Biochemist: The target is a bacterial DUF2442 domain-containing protein: MKKHHEVDGIAIERGVLSLVVDGQRIQRDLKQISPALAAATEEAQKEFEVSPSGYGIHWTLIDEDISIDGLLGVAHHPTLSRRSA

The starting nanobody, numbered sequentially along its chain, is: EVQLVESGGGVVQPGGSLRLSCAASGFTFSRYSMYWYRQAAGIERELIASISKRGRTQYADSVKGRFTISRDNSENTMYLQMNSLRAEDTGLYYCVKNGLGFGEEPDNFLVWGQGTLVTVSS

A model of the two together, with the target as the first chain:
């Protein structure tokens, strides 16, 4: 299986998701990307699995997924909001 | 084009019930978490319920035990059953789609419906 991304350093502090993807540091406001995760308990926020290929992160207690490509796209394409209303 | 259309709002007495619906189109509904928010006049929007793609739910303490979120993936519809309504439940209720689902094309931000008004008054 080819690895899609190298994902490290996943942390949530004060409603901000931080991680390193292929050497690039990323921070995102949880309320803007996953209200469920933002509202979850600290215990639930700490219980996640990174997919074997690095495609996504799954928070097991709340069944919430965040795609790594989605996180990268938000970082690289601030004007793409016209694609979906 | 992603569209979220809420319905079912109205005027109801305290203690009454309403069922809100959100008809979704323009995306693969079953692959996304969905949310209900509400906004009272002069107050910021409040997340009141969430439902994951497999049906795992979470609720704000203010509505827990009185509201039930559900989804029907075959109908591309999310619901909010609101029981034992109180005056403080008055507000504009929004359907919201998660933007960063696993395995989909990147879609960067939450998508909001127009809202449906719920008024609880005697």
């Amino acid at each position: 299986m080819k690895k899609h991304h190298e994902v490290d350093g996943i942390a949530i502090e004060r409603g901000v998701l931080s991680l390193v993807v292929d050497g690039q540091r990323i921070q995102r406001d949880l309320k803007q990307i996953s209200p469920a995760l933002a509202a979850a308990t600290e215990e639930a926020q700490k219980e996640f699995e990174v997919s074997p290929s690095g495609y996504g992160i799954h928070w097991t207690l709340i069944d919430e997924d965040i795609s790594i490509d989605g996180l990268l796209g938000v970082a690289h394409h601030p004007t793409l909001s016209r694609r979906s209303a | 084009e992603v569209q979220l259309v809420e319905s079912g709002g109205g005027v109801v007495q305290p203690g009454g019930s309403l069922r809100l619906s959100c008809a979704a189109s323009g995306f693969t509904f079953s692959r996304y978490s969905m949310y209900w928010y509400r906004q009272a006049a002069g107050i910021e929007r409040e997340l009141i319920a969430s439902i994951s793609k497999r049906g795992r739910t979470q609720y704000a303490d203010s509505v827990k035990g009185r509201f039930t979120i559900s989804r029907d993936n075959s109908e591309n519809t999310m619901y909010l059953q609101m029981n034992s309504l109180r005056a403080e439940d008055t507000g504009l209720y929004y359907c919201v789609k998660n933007g960063l689902g696993f395995g989909e094309e990147p879609d960067n931000f939450l998508v909001w419906g127009q809202g449906t008004l719920v008024t609880v008054s005697s």

Structural biologist: Every structure and binding outcome we discuss is computed rather than measured.

Biochemist: The first round is P106D in the binder's CDR3 loop, where Pro106 has no stable contact with the target. Tell me whether it leaves binding better or worse.

Structural biologist: Neither; predicted binding is about equal. Aspartate finds no lasting partner either, so the starting design remains the current lead.

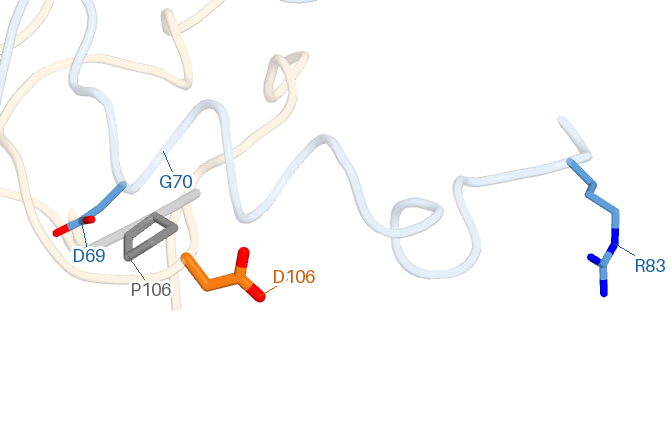
P106D is shown with target Asp69, Gly70 and Arg83, with the old side chain gray, the new one orange and target residues blue. The close-ups each come from a single predicted structure, whose polar contacts are dashed; the text follows the consensus of the predictions, so the two can differ.

Biochemist: Val111, also in CDR3, makes no regular contact with the target. How does V111F look for binding?

Structural biologist: Unremarkable, with predicted binding unchanged. Even the larger aromatic ring fails to settle against the target, and valine stays.

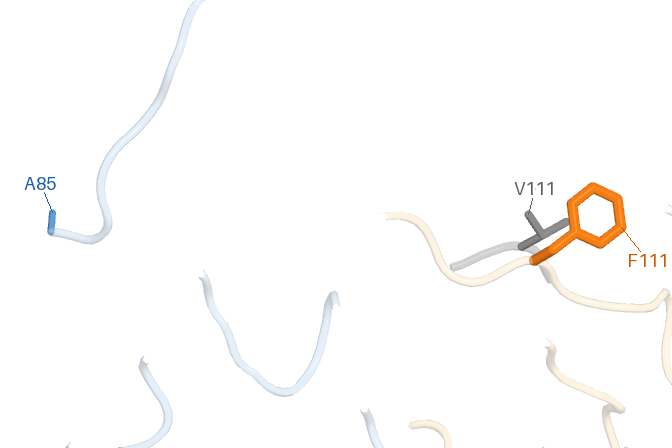
V111F is shown with target Ala85.

Biochemist: Asn108 in CDR3 rests against target Val74. If we make N108Q, do we lose affinity?

Structural biologist: No, predicted affinity is kept. The longer glutamine gives up the Val74 contact, which suggests that contact contributes little. The substitution isn't carried forward.

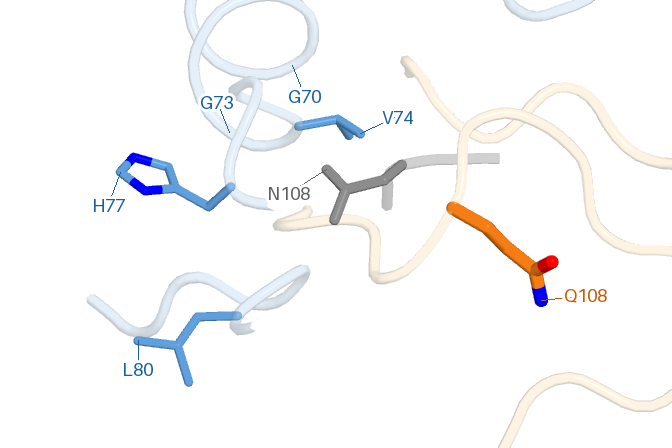
N108Q is shown with target Gly70, Gly73, Val74 and His77.

Biochemist: Glu105 in CDR3 has no consistent target partner. Would you expect E105K to loosen the binder's hold?

Structural biologist: No, the modelled hold is unchanged. Lysine has no partner either, probably explaining why reversing the charge matters so little. The current lead stands.

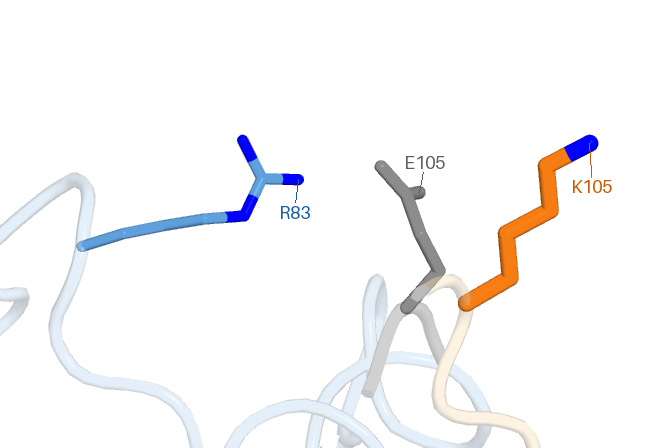
E105K is shown with target Arg83.

Biochemist: In the binder's CDR2, Lys53 forms a salt bridge with target Asp65. With K53D, is binding tightened or loosened?

Structural biologist: Loosened, by the look of the prediction. The binder can't be placed reliably, so I can't describe new contacts. Aspartate cannot keep that bridge, though, and would probably be repelled by the target's acidic run of Asp63, Glu64 and Asp65. Lysine stays.

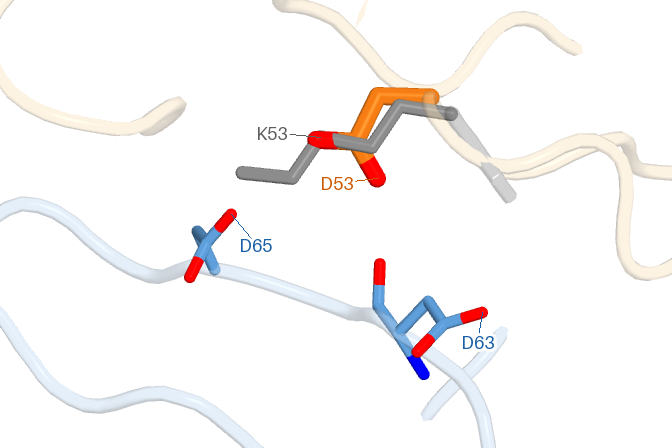
K53D is shown with target Asp63 and Asp65.

Biochemist: Back to binder Asn108 and its contact with target Val74. Does N108G sacrifice binding strength?

Structural biologist: No, computed strength is preserved. Glycine makes no lasting contact. Since both lengthening and removing this side chain are tolerated, it seems dispensable. The current lead is unchanged.

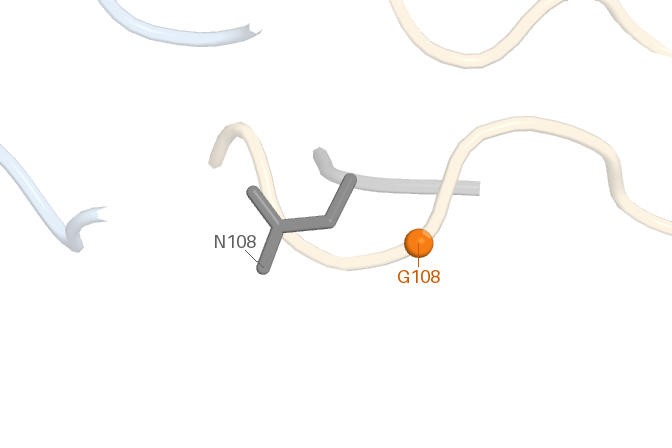
N108G is shown with the old binder laid onto the new pose.

Biochemist: Leu100 in CDR3 lies against target Ile33, Ile66 and Gly70, with a backbone-to-backbone hydrogen bond to Ser67. Tell me whether L100I binds better or worse than the current lead.

Structural biologist: Better, the prediction says, and it becomes the current lead. Isoleucine keeps those packing partners and adds packing against target Ser67 and Val74, while its backbone hydrogen bond switches to Ile33. It is the same size as leucine but branches closer to the backbone, a shape that apparently fits this largely hydrophobic patch better.

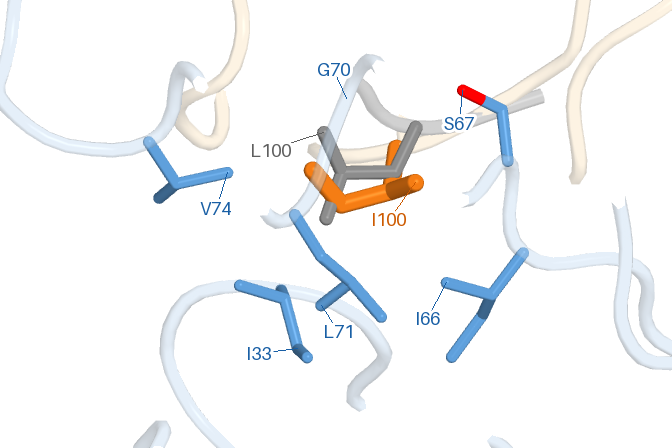
L100I is shown with target Ile33, Ile66, Ser67, Gly70, Leu71 and Val74.

Biochemist: Next come N98G and G99A together in CDR3. Asn98 hydrogen-bonds to target Glu64, and Gly99 shares a backbone hydrogen bond with target Ile33. How does the pair look?

Structural biologist: Promising: predicted binding improves, and both join the current lead. Gly98 has no stable contact, while Ala99 rests against target Ile33, so both hydrogen bonds give way to nonpolar packing. The new methyl group may help, or glycine may let the loop settle differently. Neither substitution appears alone, so I can't divide the credit.

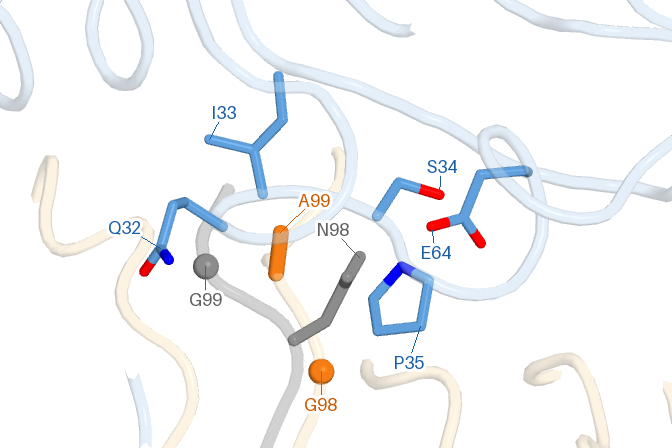
N98G and G99A are shown with target Gln32, Ile33, Pro35 and Glu64.

Biochemist: In that lead's model, binder Ile100 only grazes target Asp65, Ile66 and Ser67, and Leu110 in CDR3 sits against target Pro35. If we make I100L and L110I, do we lose affinity?

Structural biologist: Yes, predicted affinity falls sharply, and both are dropped. Leu100 meets target Ile33, Gly70 and Leu71, and Ile110 meets target Gln32 and Pro35, so the contacts don't explain the loss. Restoring leucine undoes an earlier gain and may contribute, but the change at 110 could too.

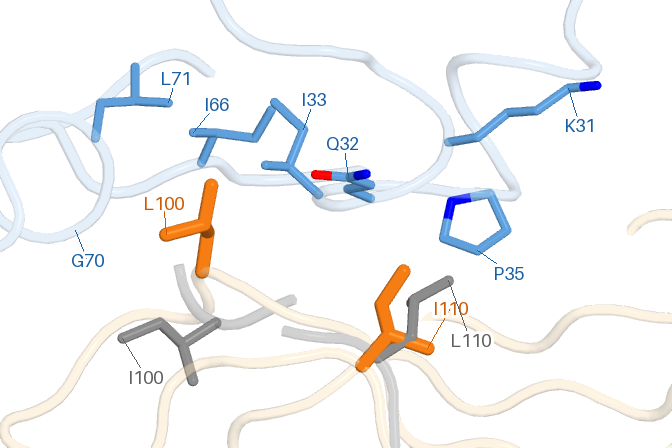
I100L and L110I are shown with target Gln32, Ile33, Pro35, Gly70 and Leu71, with the old binder laid onto the new pose.

Biochemist: Binder Lys53 still pairs with target Asp65. Would you expect K53R to loosen the hold?

Structural biologist: No, it is predicted to tighten it, and Arg53 enters the current lead. The salt bridge persists, and binder Ile100 gains a contact with target Leu71. Meanwhile, binder Arg54 loses its backbone hydrogen bond to target Asp63, binder Gln58 its bond to target Ala36, and binder Phe102 its contact with target Gly56. Arginine's longer reach and broader charged group may suit the acidic patch, though the benefit could also come from that wider adjustment.

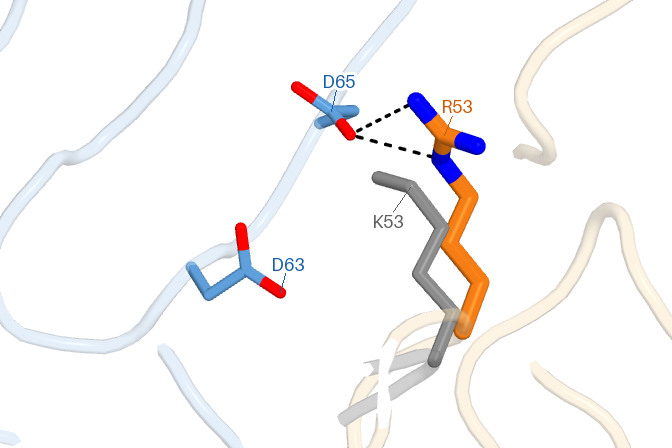
K53R is shown with target Asp63 and Asp65.

Biochemist: Next door in CDR2, Arg54 forms salt bridges with target Asp63 and Asp65, while binder Leu110 lies against target Gln32 and Pro35. With R54E and L110T, is binding tightened or loosened?

Structural biologist: Greatly loosened in the prediction, so neither is kept. There is no trustworthy arrangement to read contacts from. Glutamate would set a negative charge against the aspartates, and threonine offers the proline less hydrophobic surface. Either or both could be responsible.

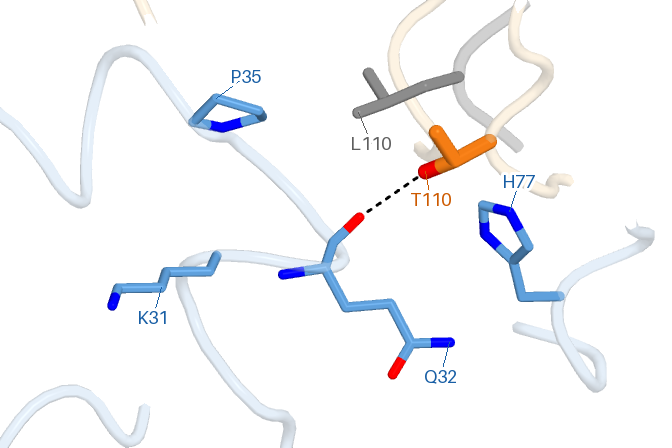
L110T is shown with target Lys31, Gln32, Pro35 and His77.

Biochemist: Glu104 in CDR3 just brushes target Tyr55. Does E104P sacrifice binding strength?

Structural biologist: No, strength is expected to hold. Proline brushes the same tyrosine. Binder Arg54 and Gly101 gain hydrogen bonds to target His58 and Ser67 respectively, while binder Tyr37, in the framework, loses touch with target Pro35. These shifts seem to add up to little, and the current lead stays.

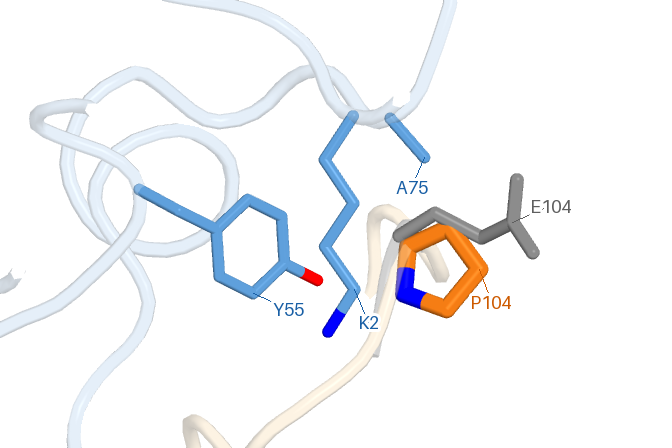
E104P is shown with target Lys2, Tyr55 and Ala75.

Biochemist: Arg56 in CDR2 hydrogen-bonds to the backbone of target Leu61 and lies along Ile62 and Asp63. Tell me whether R56K leaves binding better or worse.

Structural biologist: Neither; it looks about equal in the model. Lysine keeps the packing but loses the hydrogen bond, and binder Tyr37 again parts from target Pro35. A long, positive side chain may be enough here. Arginine is retained.

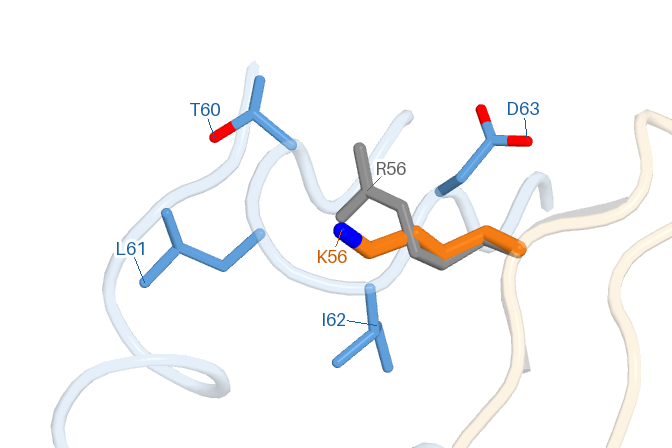
R56K is shown with target Thr60, Leu61, Ile62 and Asp63.

Biochemist: Asp107 in CDR3 makes only a glancing contact with target His76. How does D107G look?

Structural biologist: Unremarkable, with computed binding unchanged. Glycine has no persistent contact, so the aspartate was probably adding little. The substitution isn't adopted.

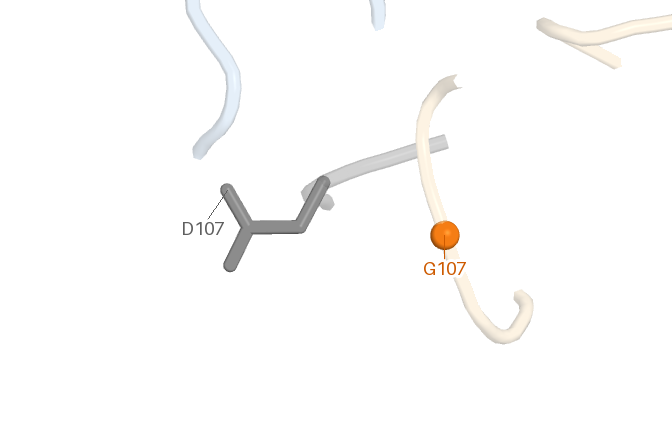
D107G is shown with the old binder superimposed on the new pose.

Biochemist: Binder Ile100 now nestles among target Ile33, Ile66, Ser67, Gly70, Leu71 and Val74. If we make I100V, do we lose affinity?

Structural biologist: Yes, predicted affinity falls. Valine still reaches target Ile33, Ile66 and Gly70, but not Ser67, Leu71 or Val74, and binder Tyr37 loses target Pro35. Valine branches like isoleucine but is a carbon shorter, so filling the patch seems to need reach as well as branching. Isoleucine stays.

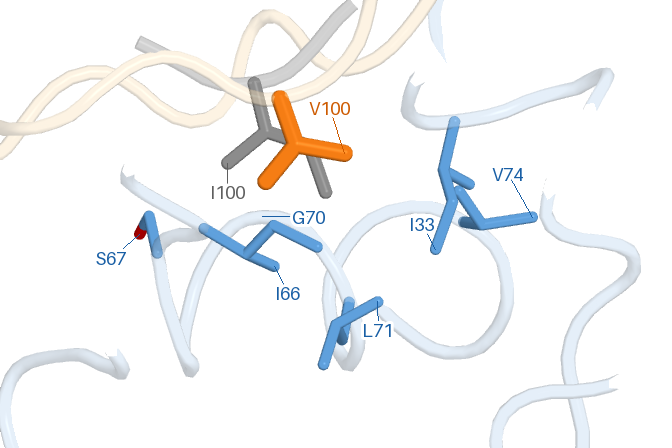
I100V is shown with target Ile33, Ile66, Ser67, Gly70, Leu71 and Val74.

Biochemist: In the current lead, binder Glu105 skims target Gly70. Would you expect E105N to loosen the hold?

Structural biologist: No, the predicted hold is much the same, and glutamate stays. Asparagine has no regular partner, and the contact between binder Tyr37 and target Pro35 drops out without evident cost. Together with the lysine result, this suggests charge at 105 matters little.

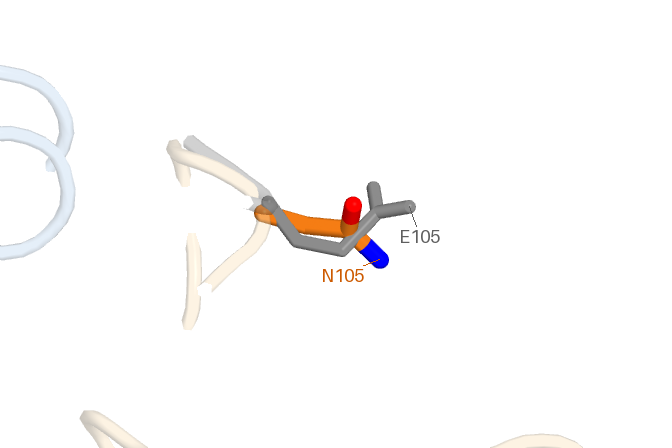
E105N is shown in close-up.

Biochemist: Ser33 in the binder's CDR1 hydrogen-bonds to target Glu64, and binder Ile100 fills the patch around target Ile66 and Leu71. With S33N and I100V together, is binding tightened or loosened?

Structural biologist: Much loosened, going by the model, and neither is carried forward. Asn33 still bonds to target Glu64, and Val100 shows the same reduced packing as before. Valine alone costs less, which suggests the bulkier asparagine adds a penalty in this combination, although its contacts don't show why.

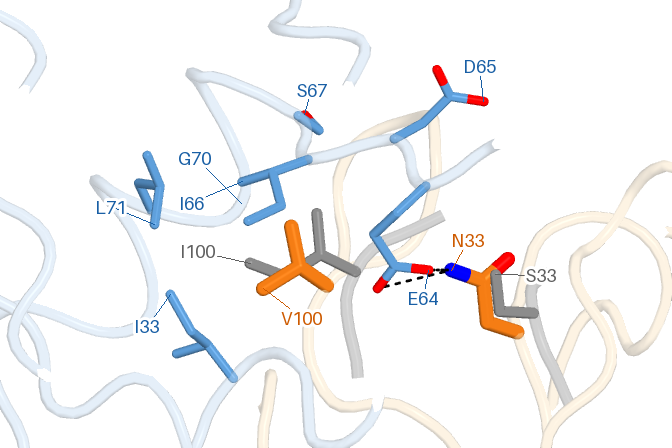
S33N and I100V are shown with target Ile33, Glu64, Ile66, Gly70 and Leu71.

Biochemist: Binder Glu104 lightly touches target Tyr55, and binder Leu110 leans on target Gln32 and Pro35. Does combining E104Y with L110Y sacrifice binding strength?

Structural biologist: No, predicted strength is preserved. Tyr104 remains marginal, while Tyr110 keeps the packing and hydrogen-bonds to the backbone of target Lys31 and Ser34. Binder Arg54 gains a bond to target His58, as do binder Gly101 and Gly103 to target Ser67. However, binder Tyr37 and Ala99 lose their packing against target Pro35 and Ile33 respectively. The losses may offset the gains, and new hydrogen bonds often merely replace bonds to water. The current lead stands.

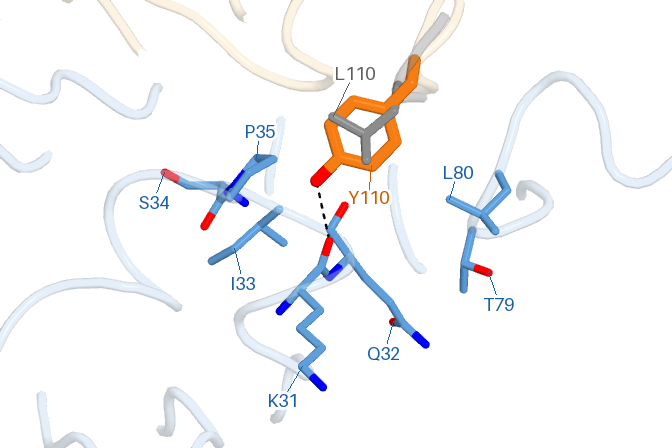
L110Y is shown with target Lys31, Gln32, Ser34 and Pro35.

Biochemist: Binder Ala99 rests against target Ile33. Tell me whether A99Y leaves binding better or worse.

Structural biologist: Far worse, by prediction. Tyrosine contacts target Ile33, Gly70 and Leu71 and hydrogen-bonds to the backbone of the latter two, and binder Tyr35 gains a bond to target Glu64. But the binder shifts position, and its Ile100 loses target Ile33 and Ile66. The large ring probably crowds its neighbour out of the hydrophobic patch. Alanine stays.

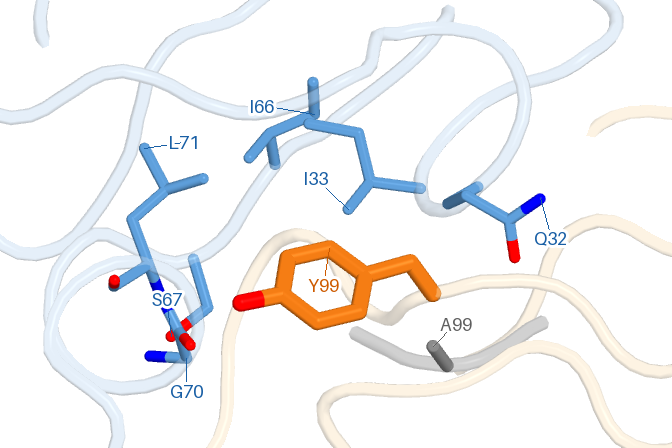
A99Y is shown with target Ile33, Ile66, Gly70 and Leu71.

Biochemist: Which design comes out best overall?

Structural biologist: The one carrying K53R, N98G, G99A and L100I, which is predicted to bind far better than the start, with a confidently modelled interface. Its sequence is: EVQLVESGGGVVQPGGSLRLSCAASGFTFSRYSMYWYRQAAGIERELIASISRRGRTQYADSVKGRFTISRDNSENTMYLQMNSLRAEDTGLYYCVKGAIGFGEEPDNFLVWGQGTLVTVSS

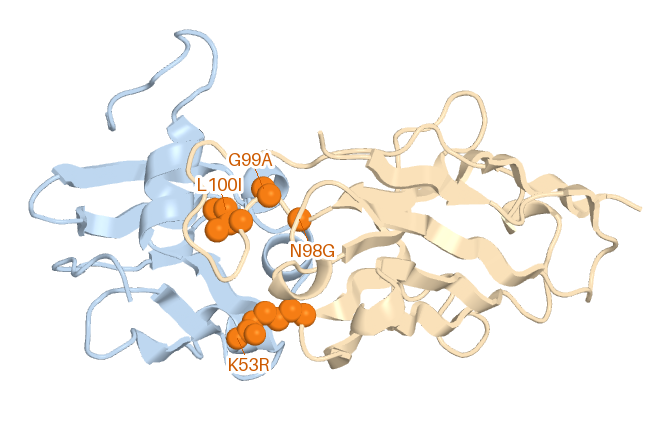
The whole final complex is shown with the target pale blue, the binder pale orange and the side chains that differ from the start as orange spheres.

Biochemist: So what does this target want from a binder?

Structural biologist: The predictions favor positive charge in CDR2 facing target Asp63 and Asp65. That means arginine over lysine at 53, the salt-bridging Arg54 beside it, and either arginine or lysine at 56. Nearby, the binder's small Ser33 and Ser52 supply hydrogen bonds to target Glu64 and Asp63 respectively.

They also favor a close hydrophobic fit between CDR3 and the patch around target Ile33, Ile66, Leu71 and Val74. Isoleucine at 100 does better than leucine or valine, and the small pair Gly98 and Ala99 works well beside it. Binder Tyr35, Leu47 and Leu110 cover target Pro35, with tyrosine tolerated at 110 in the combination tried. Substitutions at binder positions 104 to 108 and 111 make little difference.

What the predictions disfavor is negative charge facing the acidic patch, a bulky ring at 99 and a shorter side chain at 100. Asparagine at 33 and isoleucine or threonine at 110 also deserve caution, though each appears only alongside another substitution. Extra hydrogen bonds seem a poor trade when they come at the expense of the packing around binder Ile100.